The binder covered a patch on a DUF3024 domain-containing protein from Acidiferrobacter, made up of a proline-rich loop near the N-terminus, the arginine-rich helix that follows it, and the edge of a nearby strand. The structures and binding outcomes described here were all predicted by computer, and none was measured.

Target sequence: MNDLVAPPIHPNDVDRRRILRLLKNRRRYRYVTPTVLPGPEGYIVRSPCCSRTVDSAGGVIDVAWLRFRSGHNVWHLYRRDHITDAWVIQSAQPSLAEAVAELNDDPARVYWA

Starting design, an 88-residue minibinder: QLSPELREQLEQYRQRGFRGFTLQQLEEILAQAGPEEREAVRRFLAEFFIYLLMLPEDIEFTPEEEAALDELERIYYEYYYERRRRAQ

Predicted complex (target, then binder):
């Protein structure tokens, strides 16, 4: 069979659910339940906030945006700057699993406020 | 285009679901596939990954199952992102 297989279109429900499942391995925010929403060319992760500095009322905050760059097979990972209310690119990863692993580990403490 | 033996083996995994699958079992399936079966096996495994993700979200996987799921994820993404058109 001589097929060219096109990359999946993002967002889609399969990868949204995969991200949600992978988030179980996050280092922090383990006692609240994050959500994964469709976003531009990818997914937006939100969570009840555990930081009194970012949201003293404990509301829901934007945590990360996982954006797939079609044609390059690359995932861009953005953090939310809660002061400017803007997305800031943090890294590019070759797979969804690696992008979520960086998000889960959050070594610079920039995603999970 | 799957051999009858490999098709039966793969269908058994589909009927059993994911429980108890190991990374070694997945590697054995891939190793059994000859050149003519390789694409069909990868398609089956990519579709199996999709099936597993559509299970109820409250299902928890063991660490061994998660390792096998990570490899299925890699197969899923390679199947859909493989760049064969540049060679043709």
């Amino acid at each position: 069979m001589n097929d060219l297989v096109a990359p999946p279109i993002h967002p889609n429900d399969v990868d949204r659910r995969r991200i949600l499942r992978l988030l179980k391995n996050r280092r922090r925010y383990r006692y609240v339940t994050p959500t994964v929403l469709p976003g531009p060319e990818g997914y937006i992760v939100r969570s009840p906030c555990c930081s009194r500095t970012v949201d003293s009322a404990g509301g829901v905050i934007d945590v990360a945006w996982l954006r797939f760059r079609s044609g390059h097979n690359v995932w861009h990972l953005y953090r939310r700057d809660h002061i400017t209310d803007a997305w800031v690119i943090q890294s590019a990863q070759p797979s969804l699993a690696e992008a979520v692993a960086e998000l889960n580990d959050d070594p610079a403490r920039v995603y999970w406020a | 285009q799957l051999s009858p033996e490999l098709r039966e083996q793969l269908e058994q995994y589909r009927q059993r679901g994911f429980r108890g699958f190991t990374l070694q079992q997945l590697e054995e399936i891939l190793a059994q596939a000859g050149p003519e079966e390789r694409e069909a096996v990868r398609r089956f495994l990519a579709e199996f990954f999709i099936y597993l993700l559509m299970l109820p979200e409250d299902i928890e996987f063991t660490p061994e199952e998660e390792a096998a799921l990570d490899e299925l994820e890699r197969i899923y993404y390679e199947y859909y992102y493989e760049r064969r058109r540049r060679a043709q």

At the start, the binder's helix 3 lay against target V14, R17 and R18. Its helix 4 formed salt bridges to target R18, then presented a row of tyrosines to target D15 and the loop from V5 to H10. Every mutation below was made in the binder and compared with the current lead, the best design up to that point.

## Trial 1: Y80L + R85M

Y80L + R85M was predicted to bind worse than the starting design. Y80, on helix 4, had rested against target V5 and P8, while R85 had no stable contact. The variant could not be placed with confidence. Aromatic rings stack well on proline, so leucine may have been a poor substitute, though the two mutations were not separated.

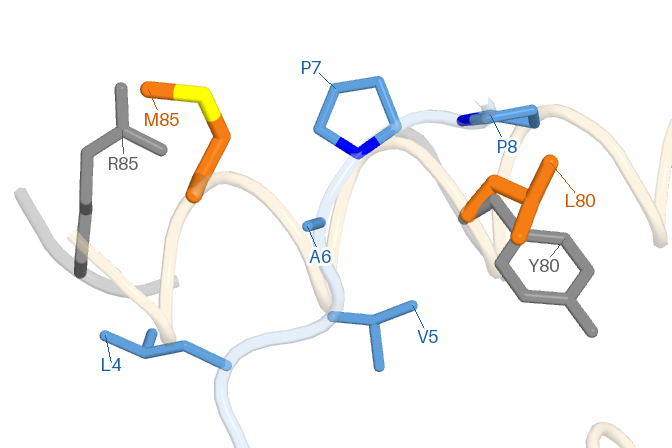
Y80L + R85M overlaid on the earlier pose near target V5 and P8, with old side chains gray, new ones orange and target residues blue. Only one of the repeated predictions is pictured each time, with dashes for its possible hydrogen bonds; some don't hold up in repeat predictions, and the text doesn't count them.

## Trial 2: Y80N + R84M

Y80N + R84M was a poorer predicted binder, with no reliable pose. R84 had only grazed target L4 and V5. The likelier cost was at position 80, where a small polar amide would cover less of the target's nonpolar loop than a ring had.

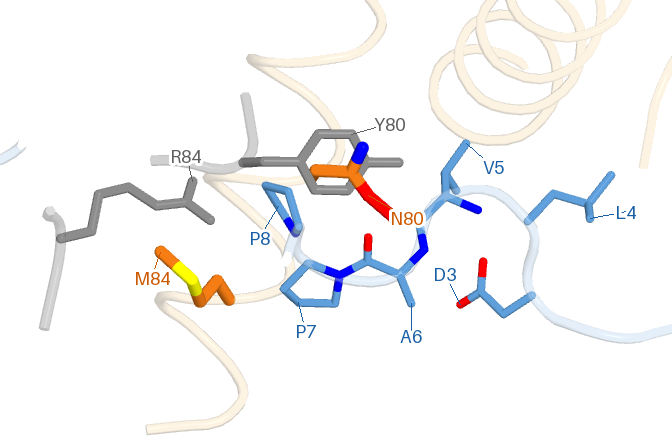
Y80N + R84M beside the target loop from D3 to P8.

## Trial 3: Y76N

With Y76N, the design was predicted to bind worse. Y76 had hydrogen-bonded from helix 4 to target D15, and without it the binder's placement became uncertain. Asparagine can also donate a hydrogen bond, but it was probably too short to reach the aspartate.

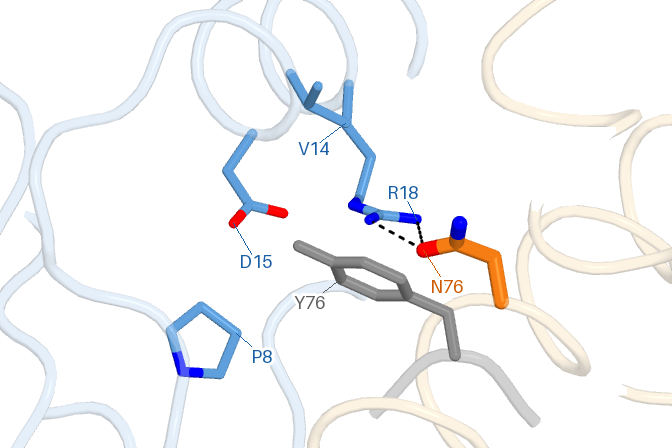
Y76N with target P8, V14, D15 and R18.

## Trial 4: E60A + Y80H

E60A + Y80H was a far poorer predicted binder and yielded no trustworthy pose. E60 had only brushed target K24. Histidine kept a ring at position 80, but a smaller, more polar one. All three replacements of Y80 thus suggested that target V5 and P8 suited a large aromatic, although each came with a second mutation.

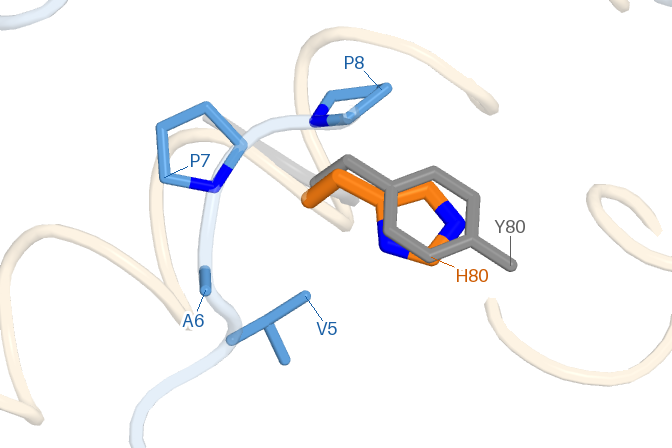
Y80H overlaid on the earlier pose beside target V5 to P8.

## Trial 5: L53M

L53M was predicted to bind better and became the current lead. On helix 3, leucine had packed against target V14 and R18 and made a backbone hydrogen bond to R17. Methionine lost that bond but kept the packing and extended it to target R21, while binder F49 gained contact with target V14. A longer, flexible side chain plausibly fitted better along the nonpolar stems of the arginines.

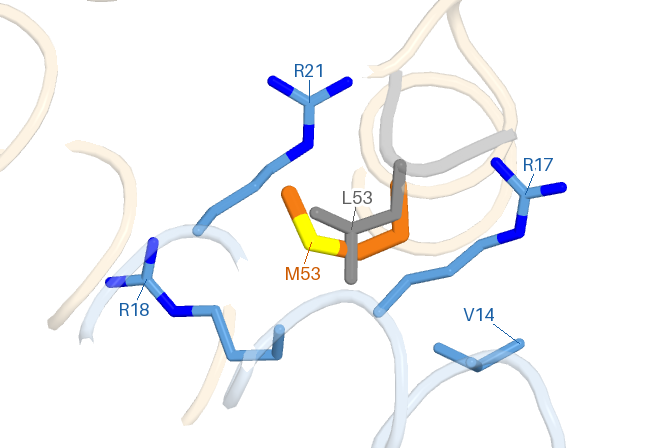
L53M among target V14, R17, R18 and R21.

## Trial 6: F49V

F49V was predicted to bind far worse. F49 had covered target V14 and R18, one helical turn from binder M53, and the variant had no dependable pose. Valine probably could not span that patch, and its branched shape is also less favorable in a helix.

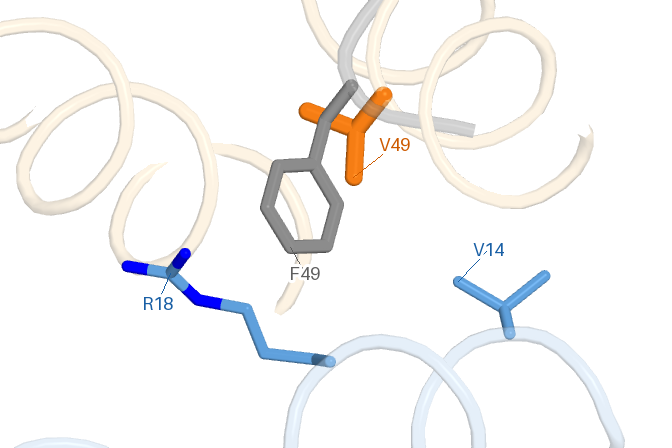
F49V overlaid on the earlier pose with target V14 and R18.

## Trial 7: L69D

L69D made a far poorer predicted binder. L69, on helix 4, had been in only marginal contact with target R18, and no credible complex emerged with aspartate. An acid near an arginine can look attractive, but the leucine may have been supporting the binder's own packing, where a charge would be costly.

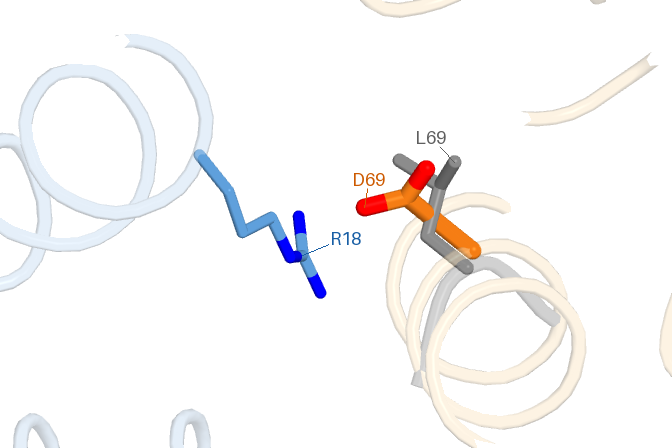
L69D overlaid on the earlier pose near target R18.

## Trial 8: E82M

E82M gave a better predicted binder, which took over as the current lead. In the loop after helix 4, glutamate had found no lasting partner. Methionine packed against target N73, and binder Y77 added packing on target D15. An uncharged, flexible side chain seems to have lengthened the interface at this edge.

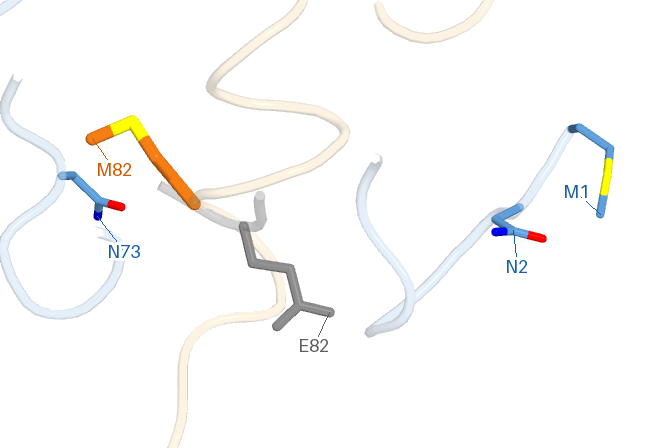
E82M with target M1, N2 and N73.

## Trial 9: Y77W + R84F

Y77W + R84F was predicted to bind worse. Y77 had hydrogen-bonded to target H10 and D15 and packed on both, as well as on F68 and W75. Tryptophan made neither bond and touched only target I9 and H10. F84 reached target A6 and I9, but binder Y80 and Y81 lost contacts with the target's prolines. The added bulk apparently disturbed the fit along this loop, with neither mutation isolated as the cause.

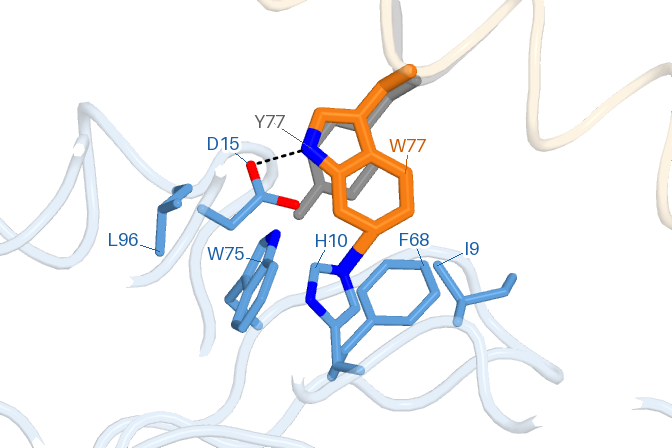
Y77W with target I9, H10, D15, F68, W75 and L96.

## Trial 10: L55W

The L55W variant was predicted to bind far worse. In the loop after helix 3, tryptophan kept leucine's backbone hydrogen bonds to target R17 and R21. Binder Y77 lost its bond to target H10, but the contacts did not explain so large a drop.

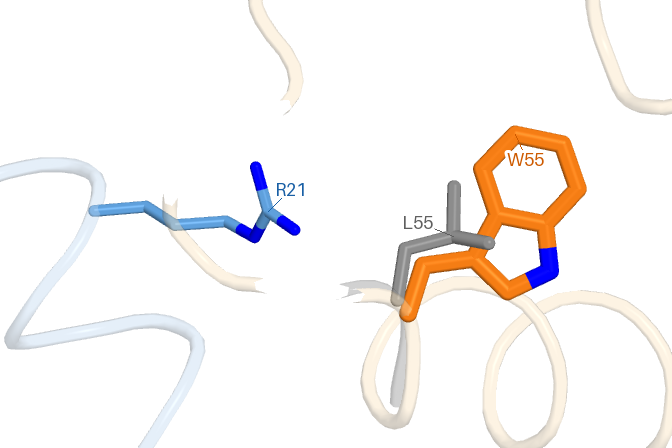
L55W next to target R21.

## Trial 11: Y81R

Y81R was a much poorer predicted binder, and its position on the target was unresolved. Y81, at the end of helix 4, had packed against target P7, P8, H10 and F68 and hydrogen-bonded to H10 and the P8 backbone. A flexible, charged arginine probably could not replace a flat ring in this cluster of cyclic side chains.

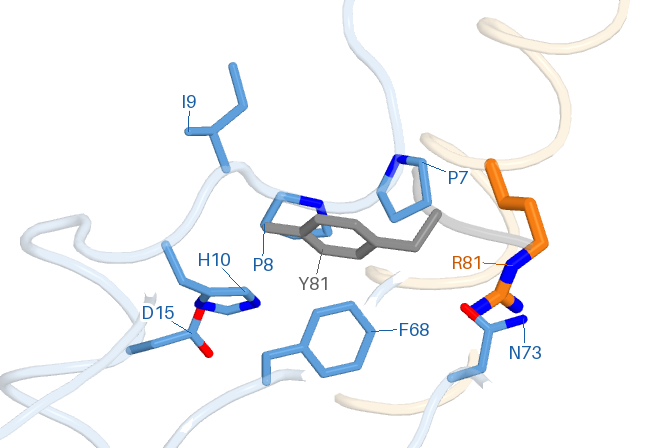
Y81R with target P7 to H10, D15, F68 and N73.

## Trial 12: F49Q + M53W

F49Q + M53W was predicted to bind far worse. Together, F49 and M53 had covered target V14, R18 and R21, and the variant found no convincing pose. Glutamine's polarity or tryptophan's bulk could each have spoiled that packing. F49V had already shown position 49 to be sensitive, so M53W could not be judged separately.

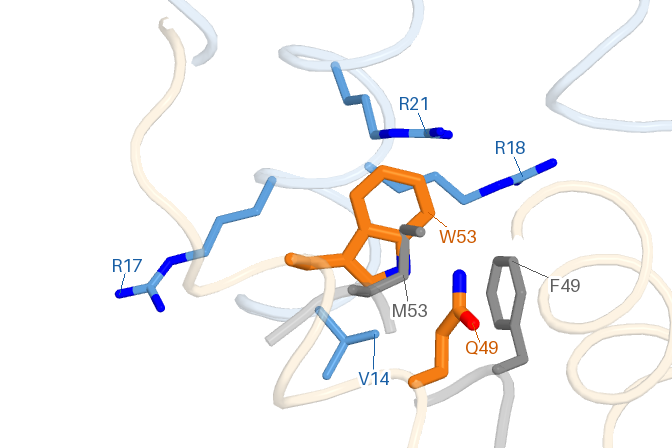
F49Q + M53W facing target V14, R17, R18 and R21.

## Trial 13: L52I

L52I produced a poorer predicted binder. Leucine had just skimmed target R21, and isoleucine made no consistent contact. Binder E57 gained a salt bridge to target R17, but binder L55 lost its backbone bond to target R21, and binder Y77 lost hold of target H10. Branching close to the backbone may have shifted the end of helix 3.

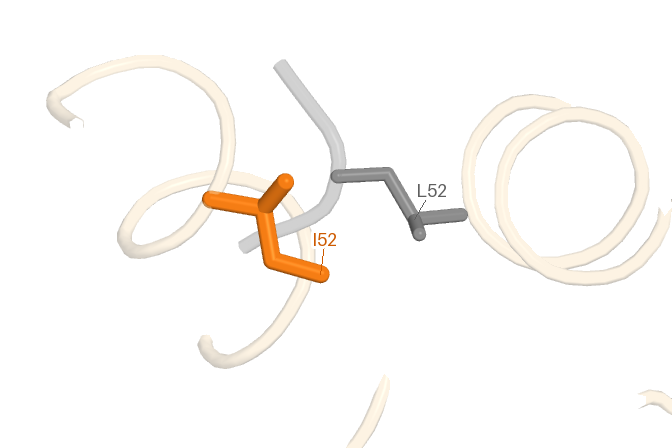
L52I, with no target residue close enough to draw.

## Trial 14: M82R + R84M

M82R + R84M was predicted to bind worse. Arginine gave up the packing of M82 on target N73, while M84 picked up target P7. Binder Y77 and Y81 each lost a contact with target H10. This was consistent with trial 8 in favoring methionine over a charge at position 82, though M84 may have contributed.

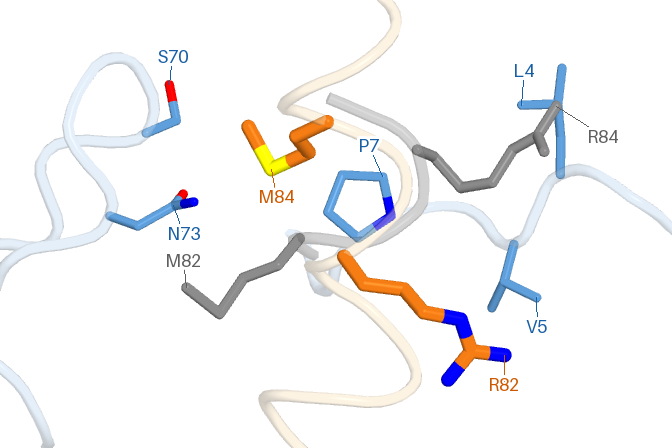
M82R + R84M near target L4, V5, P7, S70 and N73.

## Trial 15: F61Y + Y77H

F61Y + Y77H was a better predicted binder and became the current lead. H77 kept the hydrogen bond to target D15, let go of H10 and packed on L96, while binder E73 gained a bond to the target L96 backbone. Y61 touched target R21 more lightly than phenylalanine had. Backbone bonds to that arginine moved from binder P56 and I59 to L52 and M53, and binder E66 lost its salt bridge to target R18. The smaller ring at 77 may have let helix 4 settle closer to the target, but the gain belonged to the pair.

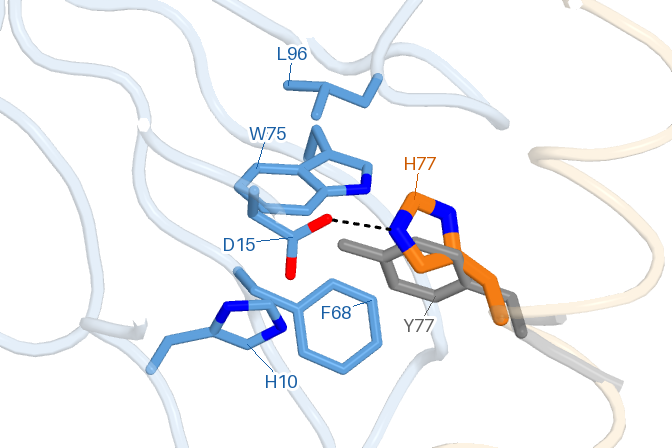
Y77H with target H10, D15, F68, W75 and L96.

## Trial 16: M53L + E73M

M53L + E73M was predicted to bind far worse, leaving no reliable pose. E73 had formed a salt bridge with target R18 and hydrogen bonds to the backbone of L96 and A97, which methionine could not reproduce. That seems the larger loss, since the starting design had docked with L53, but the reversion also undid the gain of trial 5.

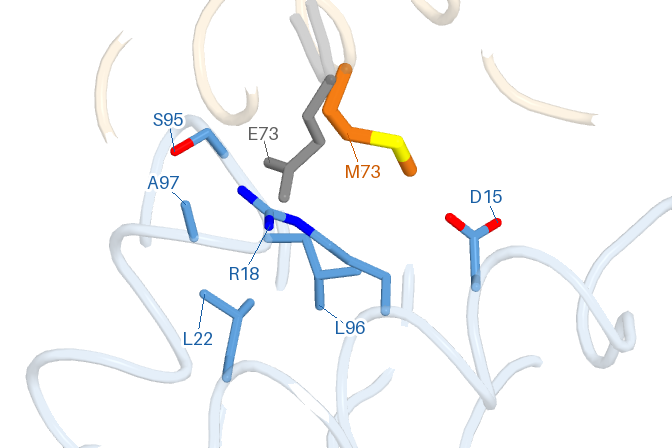
E73M overlaid on the earlier pose with target R18, L96 and A97.

## Trial 17: G34S + R84P

G34S + R84P was predicted to bind better and was adopted as the current lead. Neither loop position held a contact with the target before or after. Nearby, binder Y81 gained packing on target P8 while losing a bond to D15, binder M82 reached target F68, and the backbone of binder R83 bonded to target N73. Proline may have stiffened the tail in a useful shape, although an effect of S34 could not be excluded.

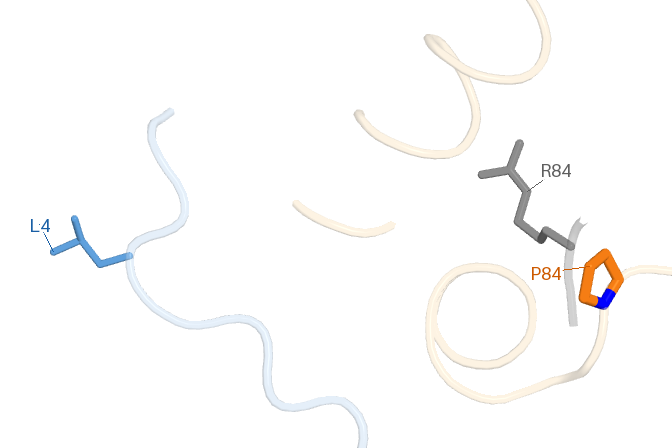
R84P near target L4.

## Trial 18: D58I + M82I

D58I + M82I was a far poorer predicted binder. D58 had lightly touched target K24, M82 had packed on target F68 and N73, and neither isoleucine kept a contact. The binder shifted, gaining backbone bonds to target R17 but losing bonds to R21 and K24, along with the packing of binder F49 on target V14. Isoleucine may have lacked methionine's reach, but either mutation could have caused the shift.

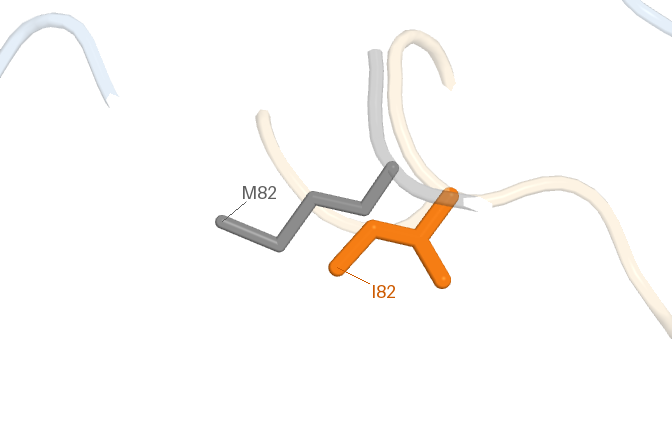
M82I with the old binder laid onto the new pose and no target residue close enough to draw.

## Trial 19: R14N + I50L

R14N + I50L was predicted to bind far worse and could not be docked with confidence. Binder R14, on helix 1, had made no persistent target contact, whereas I50 had packed on target V14. Leucine's different shape may have fitted poorly, or asparagine may have weakened helix 1. The contacts did not settle which.

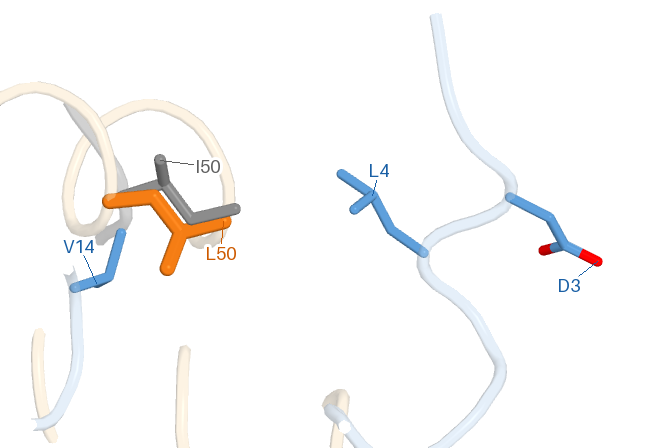
I50L with target D3, L4 and V14.

## The final design

The best design was the lead from trial 17, carrying G34S + L53M + F61Y + Y77H + E82M + R84P. It had a confidently modelled interface and was predicted to bind far better than the starting design.

Final sequence: QLSPELREQLEQYRQRGFRGFTLQQLEEILAQASPEEREAVRRFLAEFFIYLMMLPEDIEYTPEEEAALDELERIYHEYYYMRPRRAQ

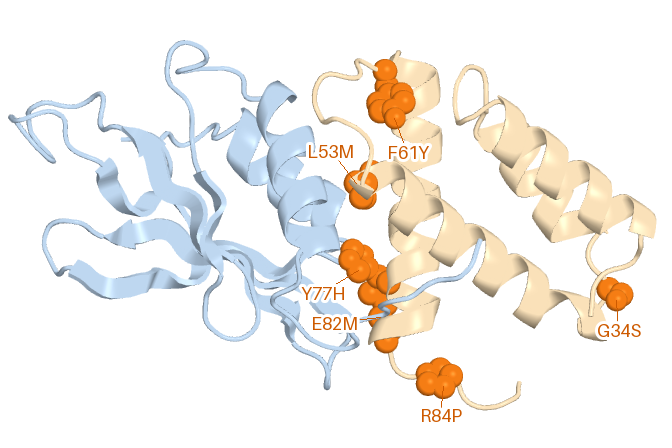
The final complex, with the target pale blue, the binder pale orange and side chains that differ from the start shown as orange spheres.

## What the target wants

The predictions favored nonpolar cover over target V14 and the stems of its neighboring arginines, supplied by binder F49, I50, M53 and M54. Methionine improved on leucine at 53. Acids at binder positions 70 and 73 paired with target R18, with E73 also bonding to the backbone of target L96 and A97, and binder R74 paired with target E98.

Target D15 was best served by hydrogen-bonding rings, binder Y76 and H77. The target's proline-rich loop favored tyrosines at binder positions 80 and, most clearly, 81. Beyond them, a flexible methionine at binder position 82 reached target F68 and N73.

The predictions argued against shrinking binder F49 or Y76, placing a charge at 69 or 81, and introducing isoleucine at 52 or tryptophan at 55. Tryptophan at 53 or 77 and replacements of I50, E73, Y80 or M82 also fared poorly, but only in paired mutations, so those warnings are less certain.